Side-chain replacements in a minibinder against a DNA repair methyltransferase

The target is methylated-DNA-(protein)-cysteine S-methyltransferase from Candidatus Koribacter versatilis, possibly a single domain of it: MRYATHVPKTDKNLFKEFLAQIRRIPRGKVATYGDVAYAAGYPGYARQVAWALHGGGGSVPWQRVVGSEGKILLTGEHGFEQRMRLQGEGVSFIGLRVDMKTHHFSFFGKKKPAKKKSAAKKR

The starting binder has 81 residues: NEEDEKKLKKLLKLFKKFVEFFGQGMDEDMTEEDYKKSESLYMEMRNNKDLLKENADRLIEEYPDDFSEEGFQYLKDFVEQ

Computed backbone of the complex, before any changes:
């Protein structure tokens, strides 16, 4: 079977797919590196999401990608910038972590074959 | 020559680090330690991107047992970025 779960996209660059999923995270919401990987059809590939952000993160809302339990993984100046951007979007923090209960974005993934309900059913 | 061979071996070591990092699935989400290693390895790969692109076929041909097909695919994706 297997094709990757994205048979119509077998010629697509893996990093471009991760960046496309990150673009889907709305303002005021966040997702983890693992969430992005899972949404793209590559569960367990959180490290590869980080790679995509290192290379092409400037073109996507990179600040909306956080570590497990809402942890800011970027250190120093970049970590402060991430926090500041998220706070400017209305994202609240519990200590040093994003309040994930309030701000965690749930992907629906590309494997929703019943696309007739796109994102409208919850948003 | 000797300098060319030394460069190829340096690229091989870097590529092995790349494959080892990418060839492993994660049961858990990203840790701070994983992120730091990812960033450091990205910078090393980026600094050698042109050489990696120029020598990728040679690395595959001369060291076929050192890497999985998935690892080579990740390298190809990286150098095309």
């Amino acid at each position: 079977m297997r094709y990757a779960t994205h048979v119509p996209k077998t010629d697509k660059n893996l990093f471009k797919e991760f960046l496309a999923q990150i673009r889907r995270i709305p303002r005021g919401k966040v997702a983890t590196y693992g969430d992005v990987a899972y949404a793209a059809g590559y569960p367990g590939y959180a490290r590869q999401v980080a790679w995509a952000l290192h290379g092409g993160g400037g073109s996507v809302p990179w600040q909306r990608v956080v570590g497990s339990e809402g942890k800011i993984l970027l250190t120093g100046e970049h970590g402060f910038e991430q926090r500041m951007r998220l706070q400017g979007e209305g994202v609240s923090f519990i200590g040093l972590r994003v309040d994930m209960k309030t701000h965690h974005f749930s992907f629906f993934g590309k494997k929703k074959p019943a696309k007739k309900k796109s994102a409208a059913k919850k948003r | 020559n000797e300098e060319d061979e030394k460069k190829l071996k340096k690229l091989l070591k870097l590529f092995k680090k790349f494959v080892e990092f990418f060839g492993q699935g994660m049961d858990e989400d990203m840790t701070e330690e994983d992120y730091k290693k990812s960033e450091s390895l990205y910078m090393e790969m980026r600094n050698n991107k042109d050489l990696l692109k120029e020598n990728a076929d040679r690395l595959i041909e001369e060291y076929p047992d050192d890497f999985s097909e998935e690892g080579f695919q990740y390298l190809k994706d990286f150098v095309e970025q």

The site centres on a helical stretch of the target carrying Arg47, Gln48, Ala50, Trp51 and His54. Target Tyr33, Leu73 and Leu74 form one flank, and target Asn13, Leu14 and Phe15 the other. The binder meets this surface with three helices and a long loop.

All structures and binding changes here come from a computational model assessing predicted interfaces, and none is measured. Each design makes replacements in the reference, the best binder so far, which is initially the starting sequence.

The first design changes Met30 to Tyr, Ser38 to Gly and Glu39 to Asn. Its predicted grip on the target is far looser than before. Tyr30 reaches further, to target Ala50 and Leu73, and Asn39 still meets target His54, but Gly38 loses the serine's hydrogen bond to that histidine. The binder shifts, and its Leu41 leaves target Trp51. No single replacement can be blamed.

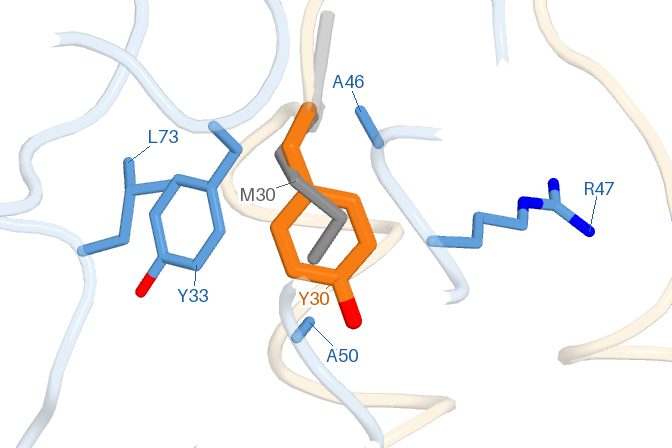
Met30 to Tyr, with the old binder laid onto the new pose, shows the old side chain in gray, the new in orange, and target Tyr33, Ala46, Arg47, Ala50 and Leu73 in blue. Only one of the repeated predictions is pictured each time, with dashes for its possible hydrogen bonds; the description keeps to bonds found in a majority of the models.

With Phe22 to Val, Met30 to Lys and Thr31 to Leu, the binder is predicted to perform far worse than the reference. No reliable bound arrangement emerges. Phe22 normally lies against target Phe15, Gln48 and Trp51, and Met30 against target Tyr33, Ala46 and Arg47, while Thr31 is peripheral. Shrinking one nonpolar side chain and charging another could both contribute.

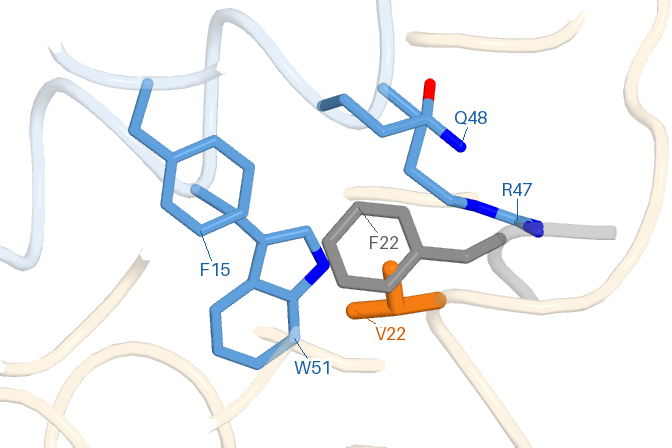
Phe22 to Val, with target Phe15, Arg47, Gln48 and Trp51.

Changing Tyr35 to Lys is expected to leave a much weaker binder. From the second helix, the tyrosine covers target Tyr33, Ala50, His54, Leu73 and Leu74, whereas the lysine variant cannot be placed with confidence. This largely nonpolar patch probably tolerates a buried charge poorly.

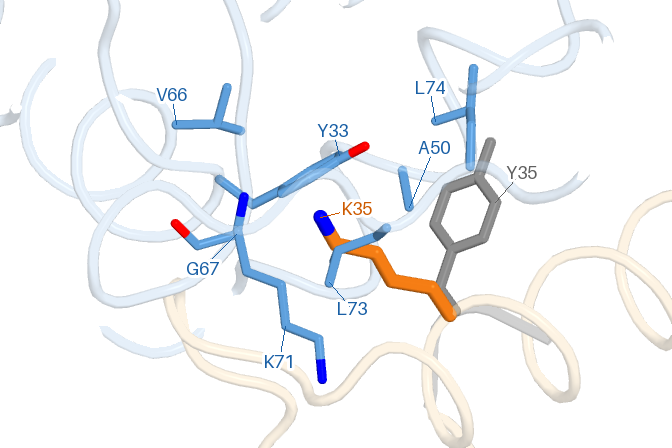
Tyr35 to Lys, laid onto the earlier pose, near target Tyr33, Ala50, Leu73 and Leu74.

With Phe67 to Tyr, the modelled association seems to improve. Neither ring keeps contact with the target from this loop. Elsewhere, binder Ser38 meets target Arg47, binder Glu39 hydrogen-bonds to target His54, and binder Gln81 bonds to the backbone of target Trp51. The benefit is presumably indirect. This design becomes the reference.

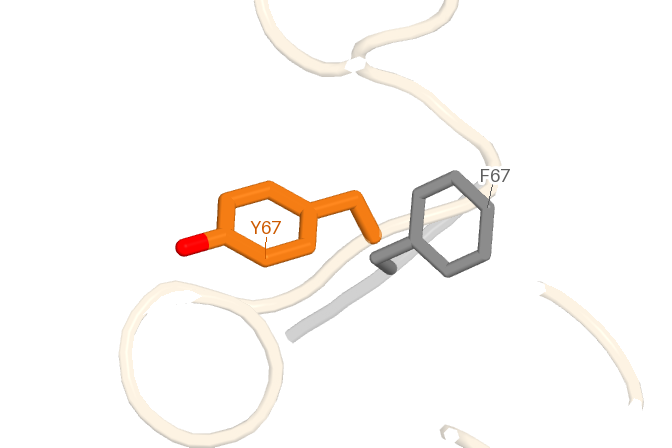
Phe67 to Tyr, with the old binder laid onto the new pose and no target residue close enough to draw.

Gln24 to Lys seems to hurt predicted binding badly. This loop position loses its backbone hydrogen bond to target Arg47, the binder moves, and its Asp29 lets go of target Thr32 and Gly34. Repulsion between lysine and arginine may unsettle the loop.

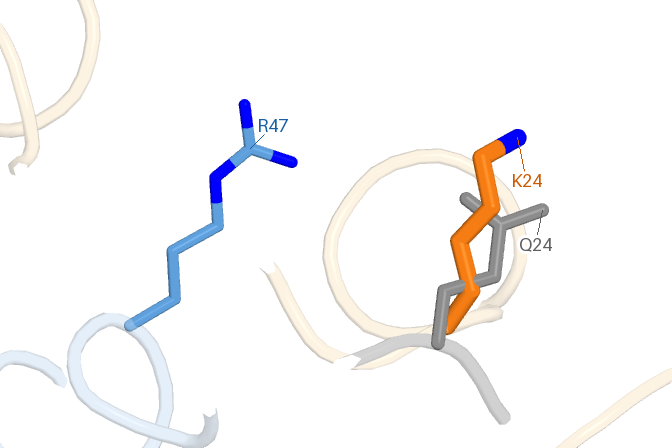
Gln24 to Lys beside target Arg47.

Computed affinity following Ser38 to Gly turns out much lower. In the reference, the serine touches target Arg47 and hydrogen-bonds with target Trp51. Glycine holds neither contact, and the pose changes. Its flexibility may also weaken the binder's second helix.

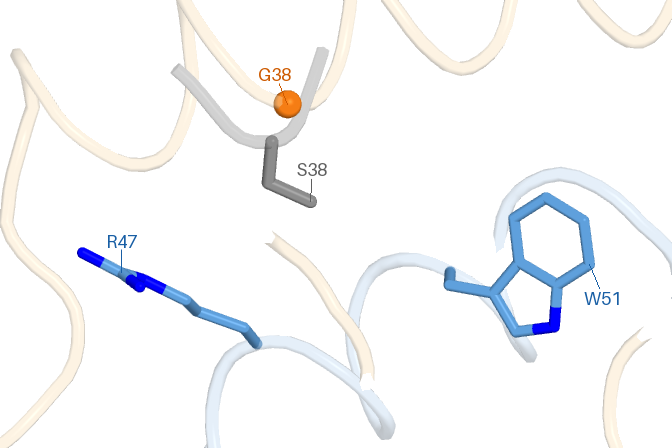
Ser38 to Gly, with target Arg47 and Trp51.

The next design combines Gly25 to Met, Tyr35 to His and Asp77 to Leu. Its modelled grip is far looser, with no dependable placement on the target. Histidine offers a smaller, more polar ring to target Leu73 and Leu74. A leucine side chain cannot copy the bond from Asp77 to the backbone of target Leu14, and methionine adds bulk where Gly25 only grazes target Gly44 and Tyr45. Any of these could matter.

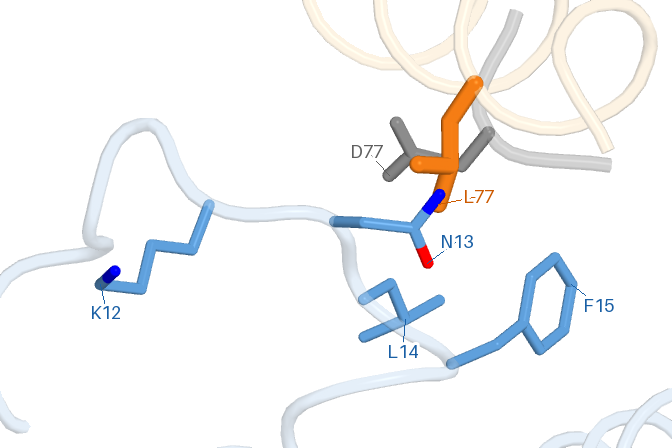
Asp77 to Leu, laid onto the earlier pose, with target Lys12, Asn13, Leu14 and Phe15.

Carrying Phe21 to Met, Tyr74 to Trp and Gln81 to Met, the binder performs far worse than the reference in the prediction. Met21 still touches target Arg47 but gives up the backbone hydrogen bond there, along with contact to target Gln48 and Trp51. Trp74 trades target Tyr45 for Phe15 and Gln48, and Met81 loses hydrogen bonds to the target backbone at Trp51 and Ala52. The binder also repositions, so the causes are entangled.

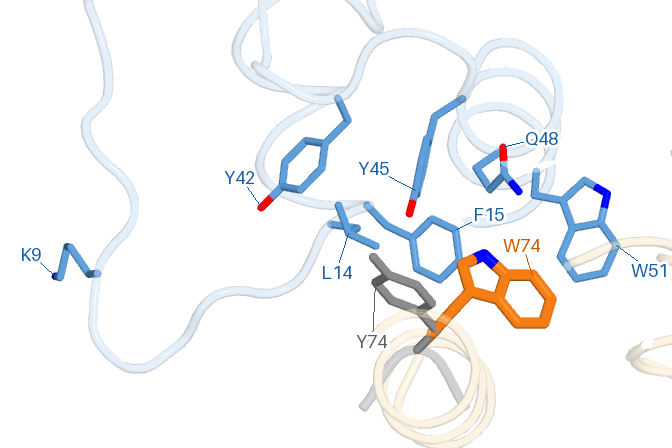
Tyr74 to Trp among target Leu14, Phe15, Tyr45, Gln48 and Trp51.

Changing Phe22 to Tyr, Gly25 to Thr and Asp77 to Asn is expected to leave a weaker binder. In a shifted pose, Tyr22 hydrogen-bonds to target Trp51 but no longer rests on target Leu14 and Gln48, while Thr25 settles against target Gly44 and Tyr45. Asn77 loses the aspartate's hold on target Asn13, Leu14 and Phe15. The new contacts apparently do not repay the losses.

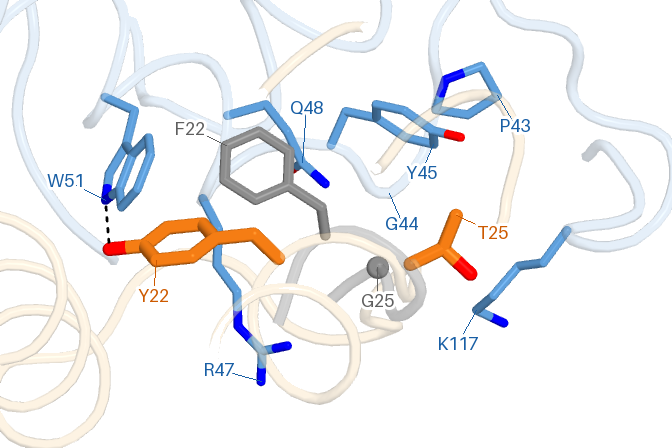
Phe22 to Tyr and Gly25 to Thr, with the old binder laid onto the new pose, near target Gly44, Tyr45, Arg47, Gln48 and Trp51.

With Tyr35 to Met, Ser38 to Leu and Asp77 to Glu, the predicted association seems to improve. Met35 lies against target Tyr33, Leu73 and Leu74. Leu38 exchanges the serine's hydrogen bonds for packing against target Ala50, Trp51 and His54, a surface that plausibly suits a nonpolar side chain. Glu77 stays with target Asn13 and Phe15. As the pose adjusts, binder Asp34 forms a salt bridge with target Arg47 and binder Glu39 bonds to target Thr75, though binder Met26 loses its backbone bond to target Gly44. The three replacements share the credit and join Tyr67 in the new reference.

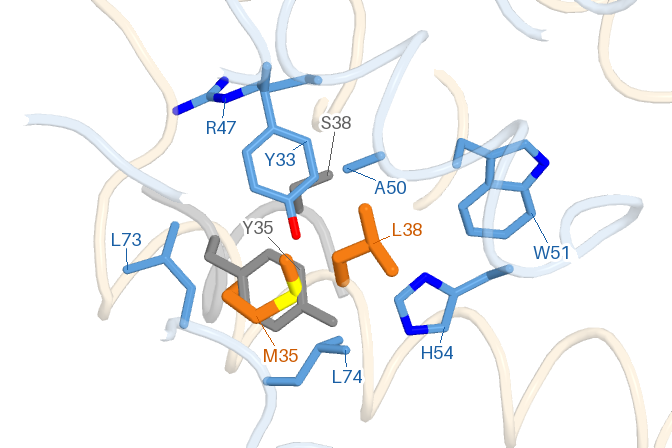
Tyr35 to Met and Ser38 to Leu, with target Tyr33, Ala50, Trp51, His54, Leu73 and Leu74.

Combining Phe18 to Leu, Met30 to Pro and Lys36 to Ser seems to hurt computed binding severely. Leu18 still meets target Trp51, Pro30 falls short of target Ala50, and Ser36 loses only a glancing contact. Binder Asp29 also loses its bond to target Thr32, and binder Phe78 leaves target Trp51. Proline may distort the loop, though its effect is not isolated.

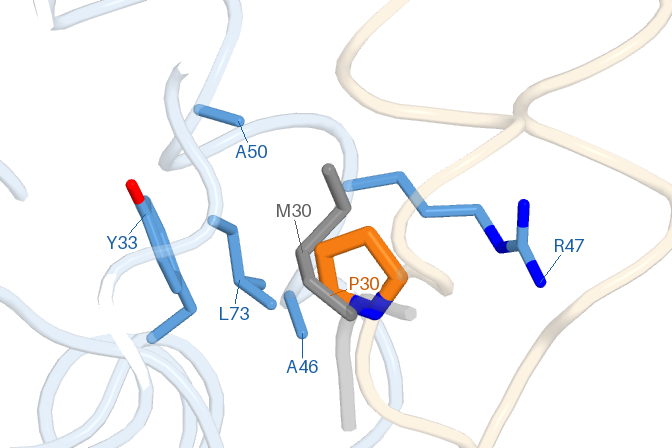
Met30 to Pro, with target Tyr33, Ala46, Arg47, Ala50 and Leu73.

Predicted affinity following Leu38 to Ser, Tyr74 to Phe and Glu77 to Asp turns out lower. Ser38 offers only a hydrogen bond to target His54 in place of the leucine's packing, and Asp77 loses target Asn13. Phe74 keeps the tyrosine's neighbours, which points tentatively to positions 38 and 77.

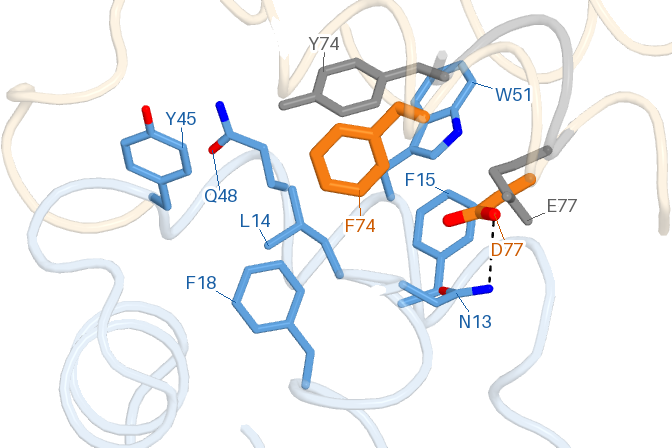
Tyr74 to Phe and Glu77 to Asp near target Asn13, Leu14, Phe15 and Gln48.

Another design changes Glu32 to Gln, Met35 to Phe and Glu70 to Pro. Its computed grip is much looser than before. Phe35 adds contact with target Ala50 and His54, but the binder shifts and its Glu39 parts from target Thr75. Gln32 only skims target Lys71, and Pro70 loses the hydrogen bond to target Tyr45 and may strain the third helix. Broader contact at one position does not ensure a better interface.

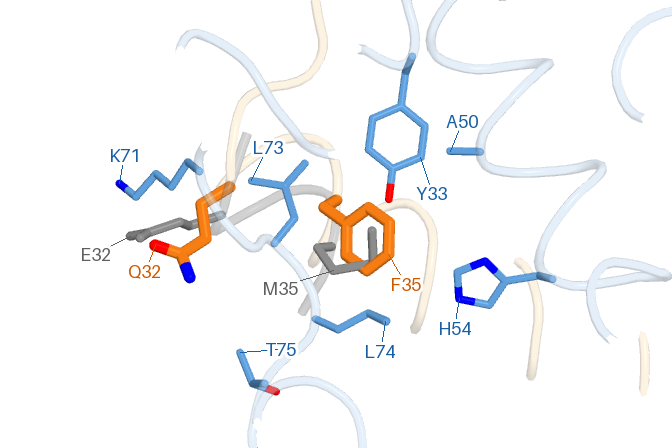
Met35 to Phe and Glu32 to Gln, with target Tyr33, His54, Lys71, Leu73, Leu74 and Thr75.

Gln24 to Lys, now made in the current reference, is predicted to perform far worse. The glutamine both rests against target Arg47 and hydrogen-bonds to it, whereas lysine makes only a backbone bond. Binder Glu77 also loses its bond to target Asn13. A similar result in two backgrounds supports the idea that positive charge is unwelcome here.

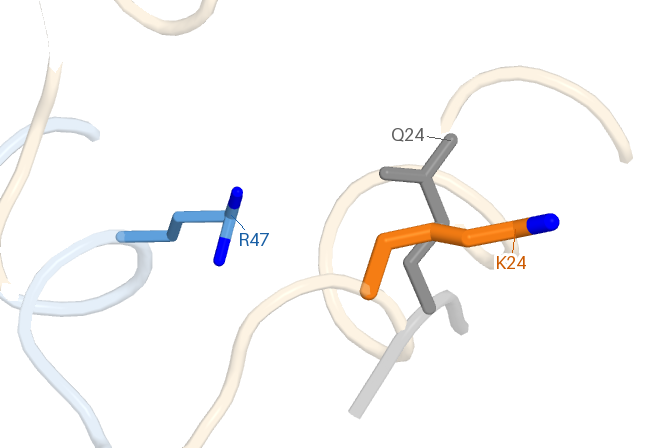
Gln24 to Lys, with target Arg47.

Changing Phe18 to Leu alone is expected to leave a weaker binder. Both side chains reach target Trp51 from the first helix, so the contacts do not explain the difference. An aromatic ring may simply fit the indole better.

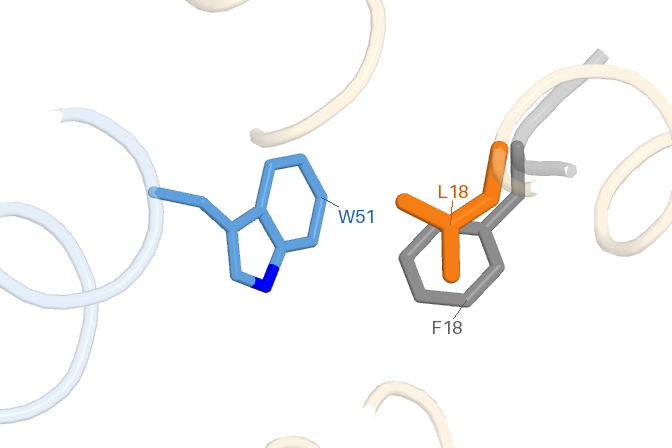
Phe18 to Leu beside target Trp51.

With Asp65 to Glu, the modelled association seems to hold. The charge is conserved, and neither loop residue has a lasting contact with the target. The reference keeps Asp65.

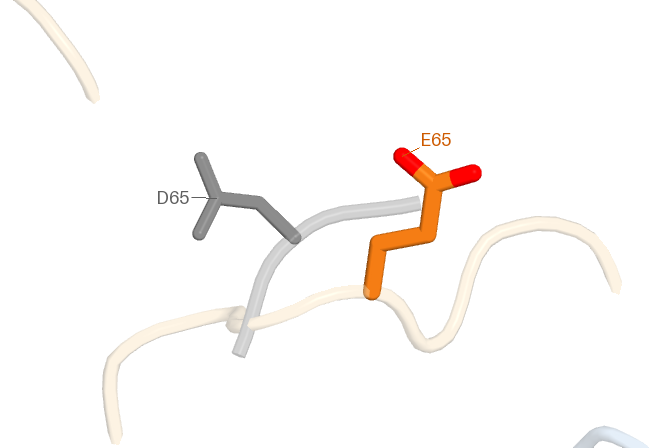
Asp65 to Glu, with the old binder laid onto the new pose and no target residue near enough to show.

Combining Phe22 to Ser, Asp29 to Tyr and Tyr42 to Leu seems to hurt predicted binding greatly. Ser22 retains only target Arg47 and Leu42 only target His54, so both abandon target Trp51. Tyr29 touches target Ser68 but forfeits the hydrogen bonds to target Thr32 and Gly34. Lost aromatic packing and a lost loop anchor may both contribute.

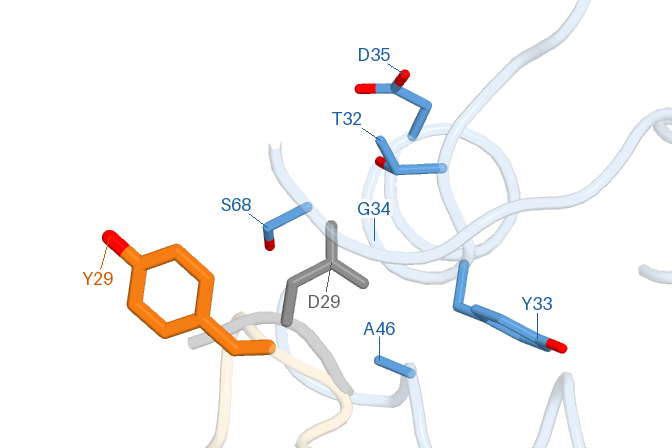
Asp29 to Tyr near target Thr32, Tyr33, Gly34 and Ser68.

The best design overall carries Tyr35 to Met, Ser38 to Leu, Phe67 to Tyr and Asp77 to Glu. It has a confidently modelled interface and is predicted to bind far better than the start: NEEDEKKLKKLLKLFKKFVEFFGQGMDEDMTEEDMKKLESLYMEMRNNKDLLKENADRLIEEYPDDYSEEGFQYLKEFVEQ

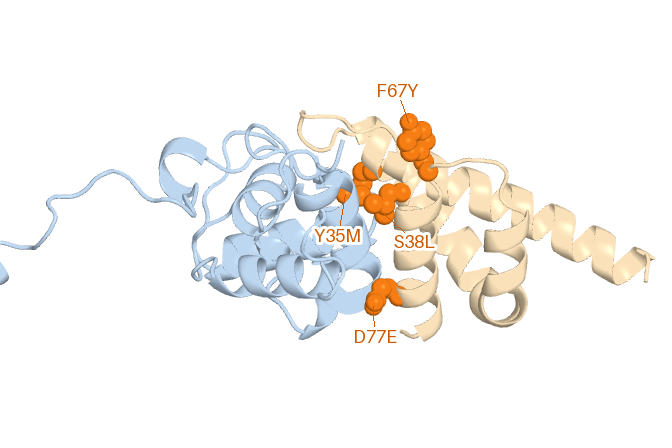
The final complex, with the target in pale blue, the binder in pale orange and the side chains that differ from the start as orange spheres.

The predictions favor a nonpolar enclosure around target Trp51, built from binder Phe18, Phe22, Leu38, Leu41, Tyr42, Met45 and Phe78. Beside it, binder Met30 and Met35 cover the patch around target Tyr33, while binder Tyr74 and Glu77 hold the flank around target Asn13 and Phe15. Met35, Leu38 and Glu77 are supported as a set, whereas Tyr67 helps on its own without steady target contact.

At the rim, the favored design surrounds target Arg47 with binder Phe21, a neutral Gln24 and an acidic Asp34. It also keeps hydrogen-bond acceptors at binder positions 29, 39 and 70 for target Thr32, Thr75 and Tyr45, respectively. Single replacements argue against lysine at binder positions 24 and 35, glycine at 38 and leucine at 18. Combined replacements suggest, less firmly, avoiding small side chains at 22 and proline at 30 or 70.